Target, rubrerythrin diiron-binding domain-containing protein from Eubacteriales: MYPYITNKTQKLNNVKLSNAKLVMSEEEPTIQDMIIDAIKDEEHDFKYYSALSDAITDPTDAETVKSMSLDEYKHKRLLEEIYYALTGAMPQPVEVEIEPISNNLKEEFSNSLFKELEGVELYRELMTSFESLGVRDLFFEILTDEQSHADMLNYLIQK

Starting minibinder, 65 residues: MTQEEKNDLFAKILFEENFGPEALEEFKEVMGPNFKLSEKAMIKIMRKSFSDERFEELKKLIFGQ

Structure prediction before any mutation:
């Protein structure tokens, strides 16, 4: 297991769902299902931003997108740690394929910007699902990264 | 060290220390041999990824600073 990111994950000993989330409707995904979907999205974004960065010719802009790719890898690993803390099991490995990067980079940046904003809302919702301050801190880190990514993408669109 | 050697050492340390021994191979499969960051970008990532004490050690180790 992971002594890695120790100052971020060492407080996962008492993972507790909020009382409001203990009452689940049959029509809503479970918290575990939401975390699995988030892991898949982060693995996709890790691969997607890696490919997008290769398509960017301005080296400073490429570095920005490479940094976003690294953040998505971090998010995937943090979510896997939360899943393990909640369920006692590591999630199944995810195999994700991405679409080829189009020649219209402004459109790629724009689509990604709105996806990042959707991510902010998702992680805010997930954050409300937990009483553990350590878990909430991790979701806060992830959602603020997503907001920073949206800001970076908006900059790339406007250049 | 050459810039390539600095990038290689940076990636090795970042992924293995933050994400475990298998993470570097996973990273290499996705980012491939074209992974390049400037020293400025590597330092920014290291500052947010490591404790202040570890960051200063790594900055000296990789960049001589």
């Amino acid at each position: 297991m992971y002594p890695y990111i120790t100052n971020k994950t060492q407080k996962l000993n008492n993972v507790k769902l909020s009382n409001a989330k203990l009452v689940m409707s049959e029509e809503e995904p479970t918290i575990q299902d939401m975390i699995i979907d988030a892991i898949k999205d982060e693995e996709h974004d890790f691969k997607y931003y890696s490919a997008l960065s290769d398509a960017i010719t301005d080296p400073t802009d490429a570095e920005t997108v490479k940094s976003m790719s690294l953040d998505e890898y971090k998010h995937k690993r943090l979510l896997e740690e939360i899943y393990y803390a909640l369920t006692g099991a590591m999630p199944q490995p995810v195999e994700v394929e991405i679409e080829p990067i189009s020649n219209n980079l402004k459109e790629e940046f724009s689509n990604s910007l709105f996806k990042e904003l959707e991510g902010v809302e998702l992680y805010r919702e997930l954050m409300t699902s937990f009483e553990s301050l350590g878990v909430r801190d991790l979701f806060f880190e992830i959602l603020t990264d997503e907001q920073s990514h949206a800001d970076m993408l908006n900059y790339l669109i406007q250049k | 060290m050459t810039q390539e050697e600095k990038n290689d050492l940076f990636a090795k340390i970042l992924f293995e220390e933050n994400f475990g021994p298998e993470a570097l191979e996973e990273f290499k499969e996705v980012m491939g041999p074209n992974f390049k960051l400037s020293e400025k970008a590597m330092i920014k990532i290291m500052r947010k990824s490591f404790s202040d004490e570890r960051f200063e050690e790594l900055k000296k180790l990789i960049f001589g600073q």

Every statement about binding rests on a predicted interface, with structures and outcomes alike computed rather than measured.

## Round 1: M31H

The replacement M31H, in binder helix 2, gave a much higher predicted affinity than the starting design. Met31 had simply rested against target Ser50. His31 kept that contact, added packing against target Phe46, and formed hydrogen bonds to target Ser50 and Ser69. An imidazole offers both a flat face and polar nitrogens, which probably suited a site where an aromatic ring lay near serine hydroxyls. This variant became the parent sequence.

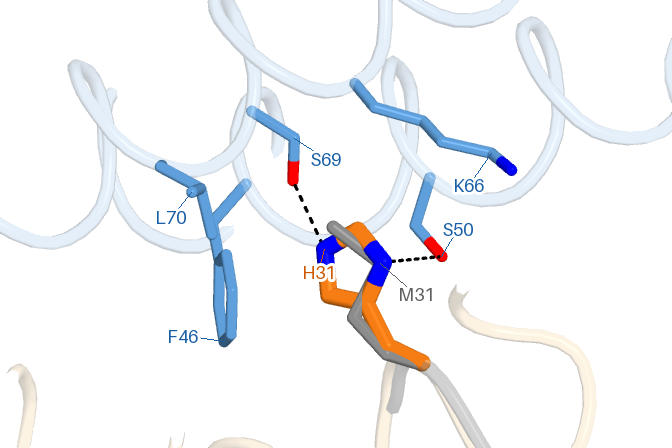
Close-up of M31H, with the old side chain in gray, the new one in orange, and target Phe46, Ser50, Lys66, Ser69 and Leu70 in blue. Each close-up shows one of several predicted models, with close polar atoms joined by dashes; the text goes by what most predictions agree on, which may be fewer bonds.

## Round 2: S38G

With S38G, in the loop before helix 3, the design was less likely to bind than the parent sequence, by the model. Ser38 had hydrogen-bonded to target Glu63 through both its backbone and its side chain, whereas Gly38 kept only the backbone interaction. The hydroxyl therefore appeared useful for holding the carboxylate, and glycine may also have loosened the loop. Ser38 was retained.

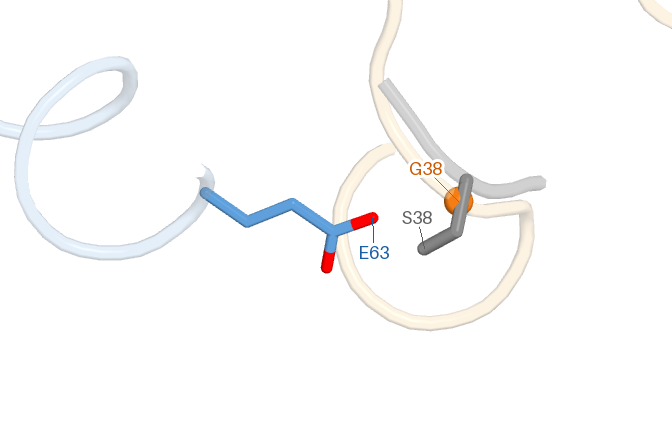
Close-up of S38G with target Glu63.

## Round 3: A23F

A23F, in helix 2, was expected to hurt binding severely. Ala23 had sat against target Tyr73, but Phe23 lay against target Arg77 instead, and the binder shifted. Binder Phe15, Phe19 and Leu37 lost their packing with target Leu70, Arg77 and Glu63, respectively, although Phe19 gained contact with Leu70 and binder Phe27 with Tyr73. The space beside Tyr73 seemed to fit a methyl group but not a phenyl ring. The replacement was discarded.

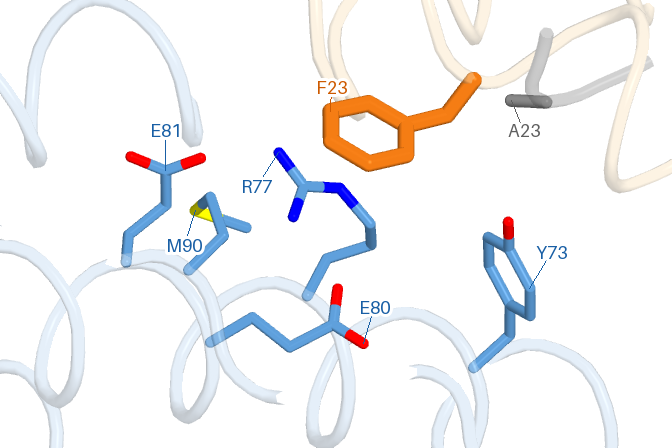
Close-up of A23F with target Tyr73, Arg77, Glu80, Glu81 and Met90.

## Round 4: F19I

Predicted affinity was much lower after F19I, in helix 1. Phe19 had contacted target Ile5, Tyr73, Lys74 and Arg77, with a backbone hydrogen bond to Arg77. Ile19 lost that bond and the Ile5 contact. Elsewhere, binder Val30 lost its backbone bond to target Ser50, and binder Glu26 approached the similarly charged target Glu43. New contacts from binder Ala23 and Phe27 to Tyr73 did not compensate. The shorter, branched side chain probably could not cover this broad patch as the ring had, and Phe19 was kept.

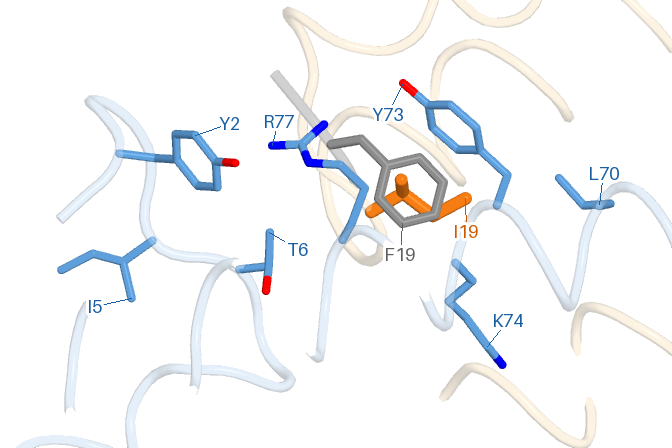
Close-up of F19I with target residues including Ile5, Tyr73, Lys74 and Arg77.

## Round 5: V30G and S49N

Together, V30G in helix 2 and S49N in helix 3 made binding far less likely, by the model. Gly30 preserved the backbone hydrogen bond to target Ser50 but gave up valine's packing against target Phe46 and Lys47. Binder position 49 had no persistent target contact before or after, while binder Lys48 gained a salt bridge to target Asp145. Lost packing and glycine's low helix propensity were plausible causes, although the two replacements were not tested separately. Neither was carried forward.

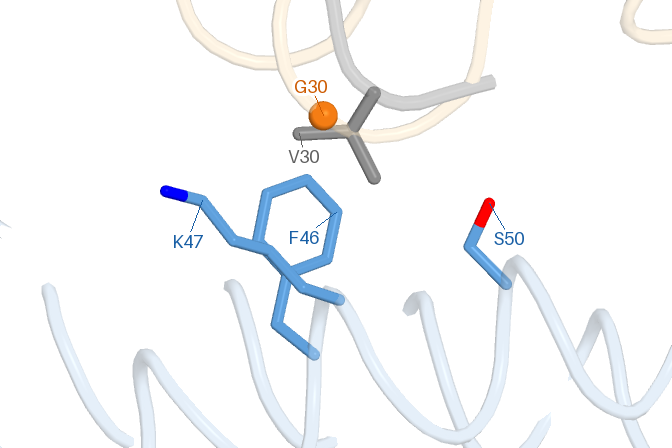
Close-up of V30G with target Phe46, Lys47 and Ser50.

## Round 6: V30Y

V30Y, at the same helix 2 position, left predicted affinity far below that of the parent sequence. Tyr30 kept valine's contacts with target Phe46, Lys47 and Ser50 and added a hydrogen bond to Lys47. However, binder His31 lost its packing against Phe46, and binder Glu26 again came near target Glu43. The large ring may have disturbed its neighbors at a cost greater than the new bond was worth. Val30 stayed.

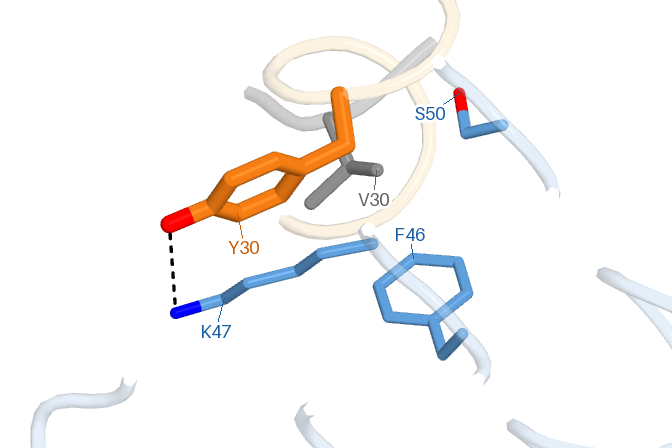
Close-up of V30Y with target Phe46, Lys47 and Ser50.

## Round 7: F15K

The helix 1 replacement F15K was expected to hurt binding greatly. Phe15 had lain against target Leu70 and Tyr73. The lysine variant could not be placed reliably on the target, so its contacts could not be read. Exchanging an aromatic ring for a charged, flexible chain presumably removed hydrophobic packing that helped seat the binder. The parent sequence was unchanged.

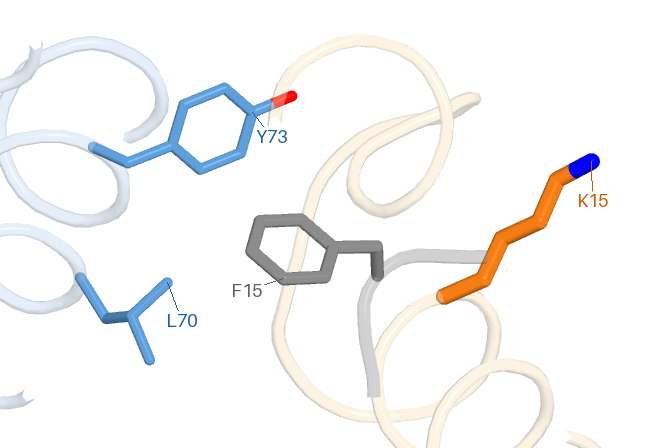
Close-up of F15K with target Leu70 and Tyr73.

## Round 8: N18I

N18I, also in helix 1, lowered predicted affinity sharply. Asn18 had only grazed target Tyr4 and Ile5, whereas Ile18 packed against Tyr4. Binder Glu26 also moved close to target Glu43. Repulsion between those carboxylates may have contributed, but the contacts did not clearly account for so large a loss. Asn18 was retained.

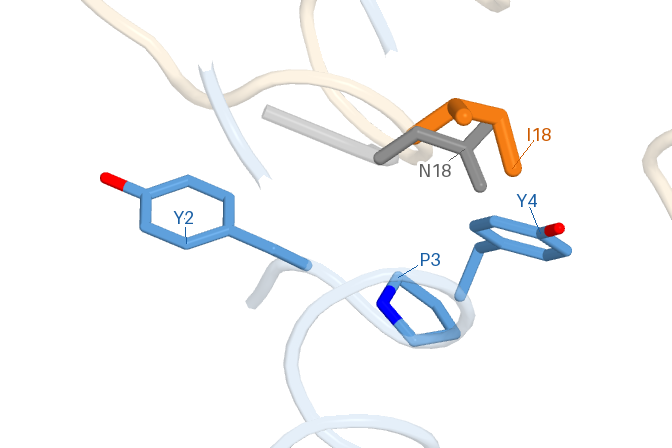
Close-up of N18I with target Tyr2, Pro3 and Tyr4.

## Round 9: N18I and V30I

A variant combining N18I in helix 1 with V30I in helix 2 was much less likely to bind than the parent sequence, by the model. No dependable binding arrangement emerged, leaving unknown the fate of Val30's contacts with target Phe46, Lys47 and Ser50. Because N18I alone had already caused a large predicted loss, the round did not establish whether position 30 could accept isoleucine. Both replacements were dropped.

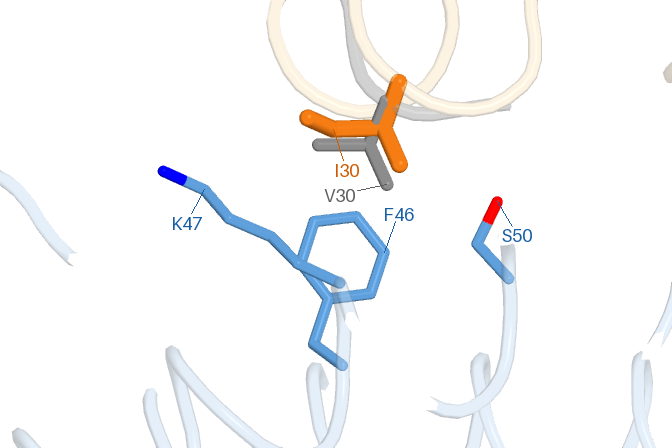
Close-up of V30I with target Phe46, Lys47 and Ser50.

## Round 10: F35I

Lower predicted affinity followed F35I, in the loop between helices 2 and 3. Phe35 had made only marginal contact with target Leu70, and Ile35 packed against it more fully, so the interface contacts did not explain the result. One possibility was that the phenyl ring helped support the binder's own loop. Phe35 was kept.

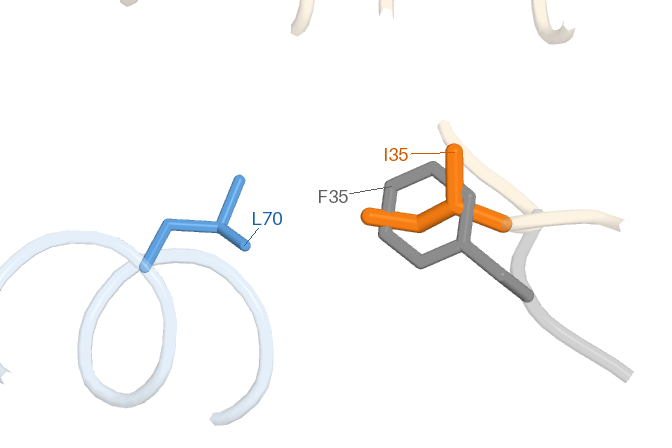
Close-up of F35I with target Leu70.

## Round 11: L37F

L37F, in the same loop, was expected to help binding. Leu37 had contacted target Glu63 and Lys66, whereas Phe37 lay across Lys66, Ser67 and Leu70. Binder His31 also gained packing against Lys66. The ring thus traded an acidic neighbor for a surface that included a leucine, probably a better match for a nonpolar side chain. L37F joined M31H in the parent sequence.

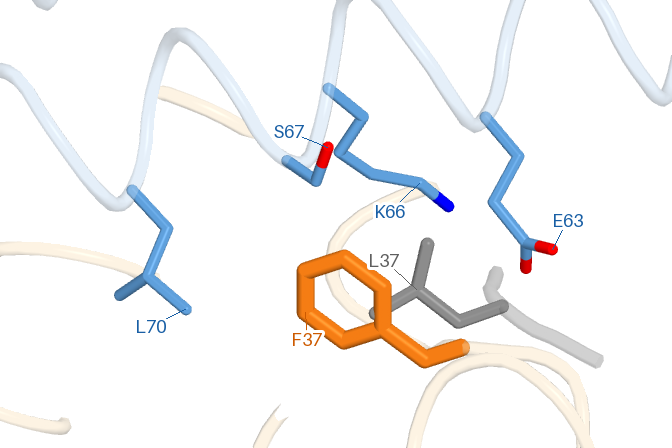
Close-up of L37F with target Glu63, Lys66, Ser67 and Leu70.

## Round 12: E16I

Relative to the updated parent sequence, E16I in helix 1 gave a lower predicted affinity. Glu16 had lightly brushed target Tyr4, and Ile16 made no lasting target contact, yet the binder shifted. Binder Lys44 gained hydrogen bonds to target Ser67 and packing against Leu70, while binder His31, Lys36 and Phe37 all lost contacts with target Lys66. Disengagement from Lys66 may have caused the loss, though the reason for the shift was unclear. The replacement was not adopted.

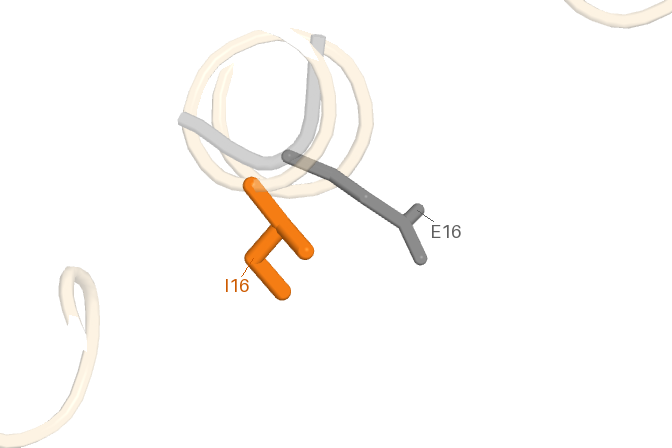
Close-up of E16I, with no target residue near enough to be drawn.

## Round 13: L14Y and N34D

Pairing L14Y in helix 1 with N34D in the loop after helix 2 made the design more likely to bind, by the model. Leu14 had scarcely reached target Leu70, whereas Tyr14 packed against it. Asn34 had formed a hydrogen bond to target Asp54 and a backbone bond to Lys66, and Asp34 kept neither. Binder His31 also lost its Lys66 contact. Fuller coverage of Leu70 may have outweighed these losses, but neither replacement was tested alone and so neither could be credited. Both entered the parent sequence.

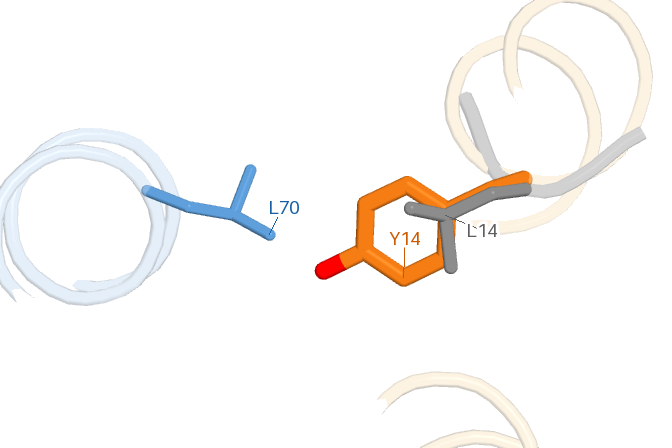
Close-up of L14Y with target Leu70.

## Round 14: E16D and A41M

Predicted affinity was essentially unchanged by E16D in helix 1 together with A41M in helix 3. In the current parent sequence, Glu16 made a backbone hydrogen bond to target Tyr4, which the shorter Asp16 only skimmed. Met41 kept alanine's contact with target Glu63 and extended to Ser67. Binder Glu26 gained a salt bridge to target Arg77, and binder His31 and Phe37 regained contact with target Lys66 and Ser67, respectively. These changes were either minor or offset one another, and the parent sequence was kept.

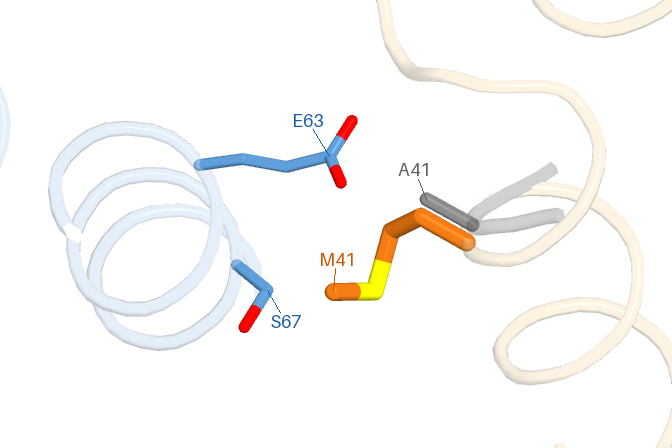
Close-up of A41M with target Glu63 and Ser67.

## Round 15: E16D and E22D

Combining E16D with E22D, in helix 2, was expected neither to help nor to hurt appreciably. Asp16 again lost the backbone bond to target Tyr4, and Asp22 gave up the faint contact that Glu22 had made with target Met1. The salt bridge between binder Glu26 and target Arg77 appeared again. Both replacements preserved charge at lightly engaged positions, which may explain why they were tolerated. Neither was carried forward.

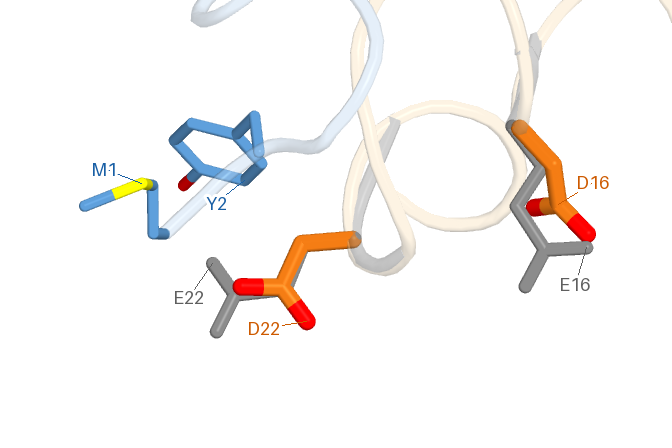
Close-up of E22D and E16D with target Met1 and Tyr2.

## Round 16: A41M

On its own, A41M left the design about as likely to bind as the parent sequence, by the model. Met41 again added target Ser67 to the Glu63 contact, binder Phe37 also reached Ser67, and binder Glu26 paired with target Arg77. This helix 3 position appeared to have room for a longer side chain, but the extra contacts brought no clear predicted benefit. Ala41 remained.

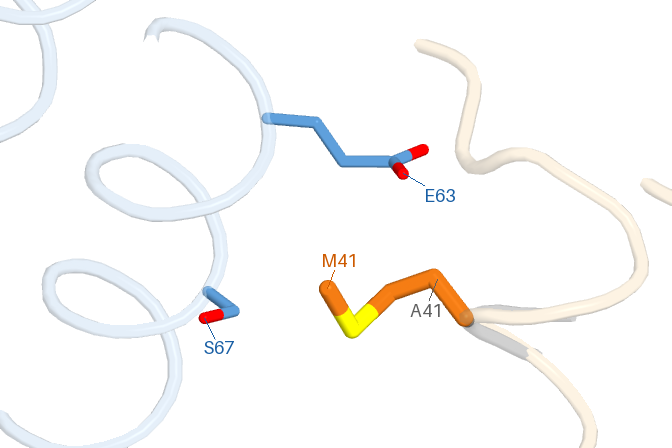
Close-up of the single replacement A41M with target Glu63 and Ser67.

## Final design and target preferences

The best design was the one from round 13. It carried L14Y, M31H, N34D and L37F, with a confidently modelled interface and a much higher predicted affinity than the start.

Final sequence: MTQEEKNDLFAKIYFEENFGPEALEEFKEVHGPDFKFSEKAMIKIMRKSFSDERFEELKKLIFGQ

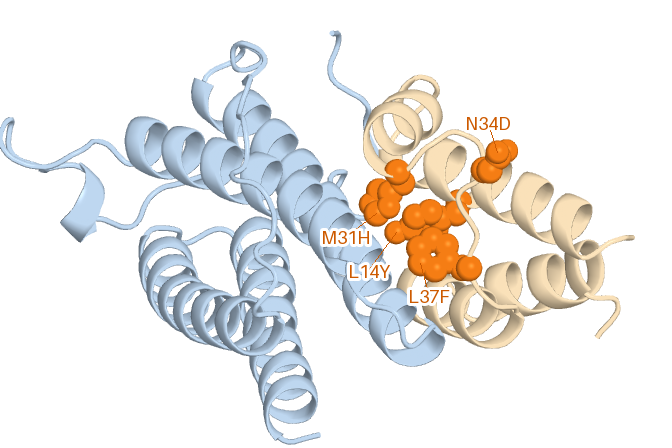
The whole final complex, with the target in pale blue, the binder in pale orange, and side chains that differ from the start as orange spheres.

The predictions favored aromatic coverage of the target helix running from Lys66 to Arg77, especially Leu70 and Tyr73. Binder Tyr14, Phe15, Phe27, Phe37 and Ile45 gathered around Leu70, while Phe19 spanned Tyr73, Lys74 and Arg77. Phenylalanine was preferred to lysine at binder position 15, to isoleucine at 19 and 35, and to leucine at 37. Size mattered elsewhere, with alanine favored over phenylalanine at 23, and valine over tyrosine, and possibly glycine, at 30.

Among polar residues, the predictions favored histidine at binder position 31, facing target Phe46, Ser50 and Ser69, which gave the largest gain, and serine at 38, facing target Glu63. Binder Glu26 and Lys48 also engaged target Tyr73 and Asp71, respectively, but were never varied. Aspartate was tolerated at binder positions 16 and 22, as was methionine at 41. The changes to avoid, by the model, were a positive charge at 15, loss of the ring at 19 or 35, bulky rings at 23 or 30, loss of the hydroxyl at 38, and isoleucine in place of the polar residues at 16 or 18.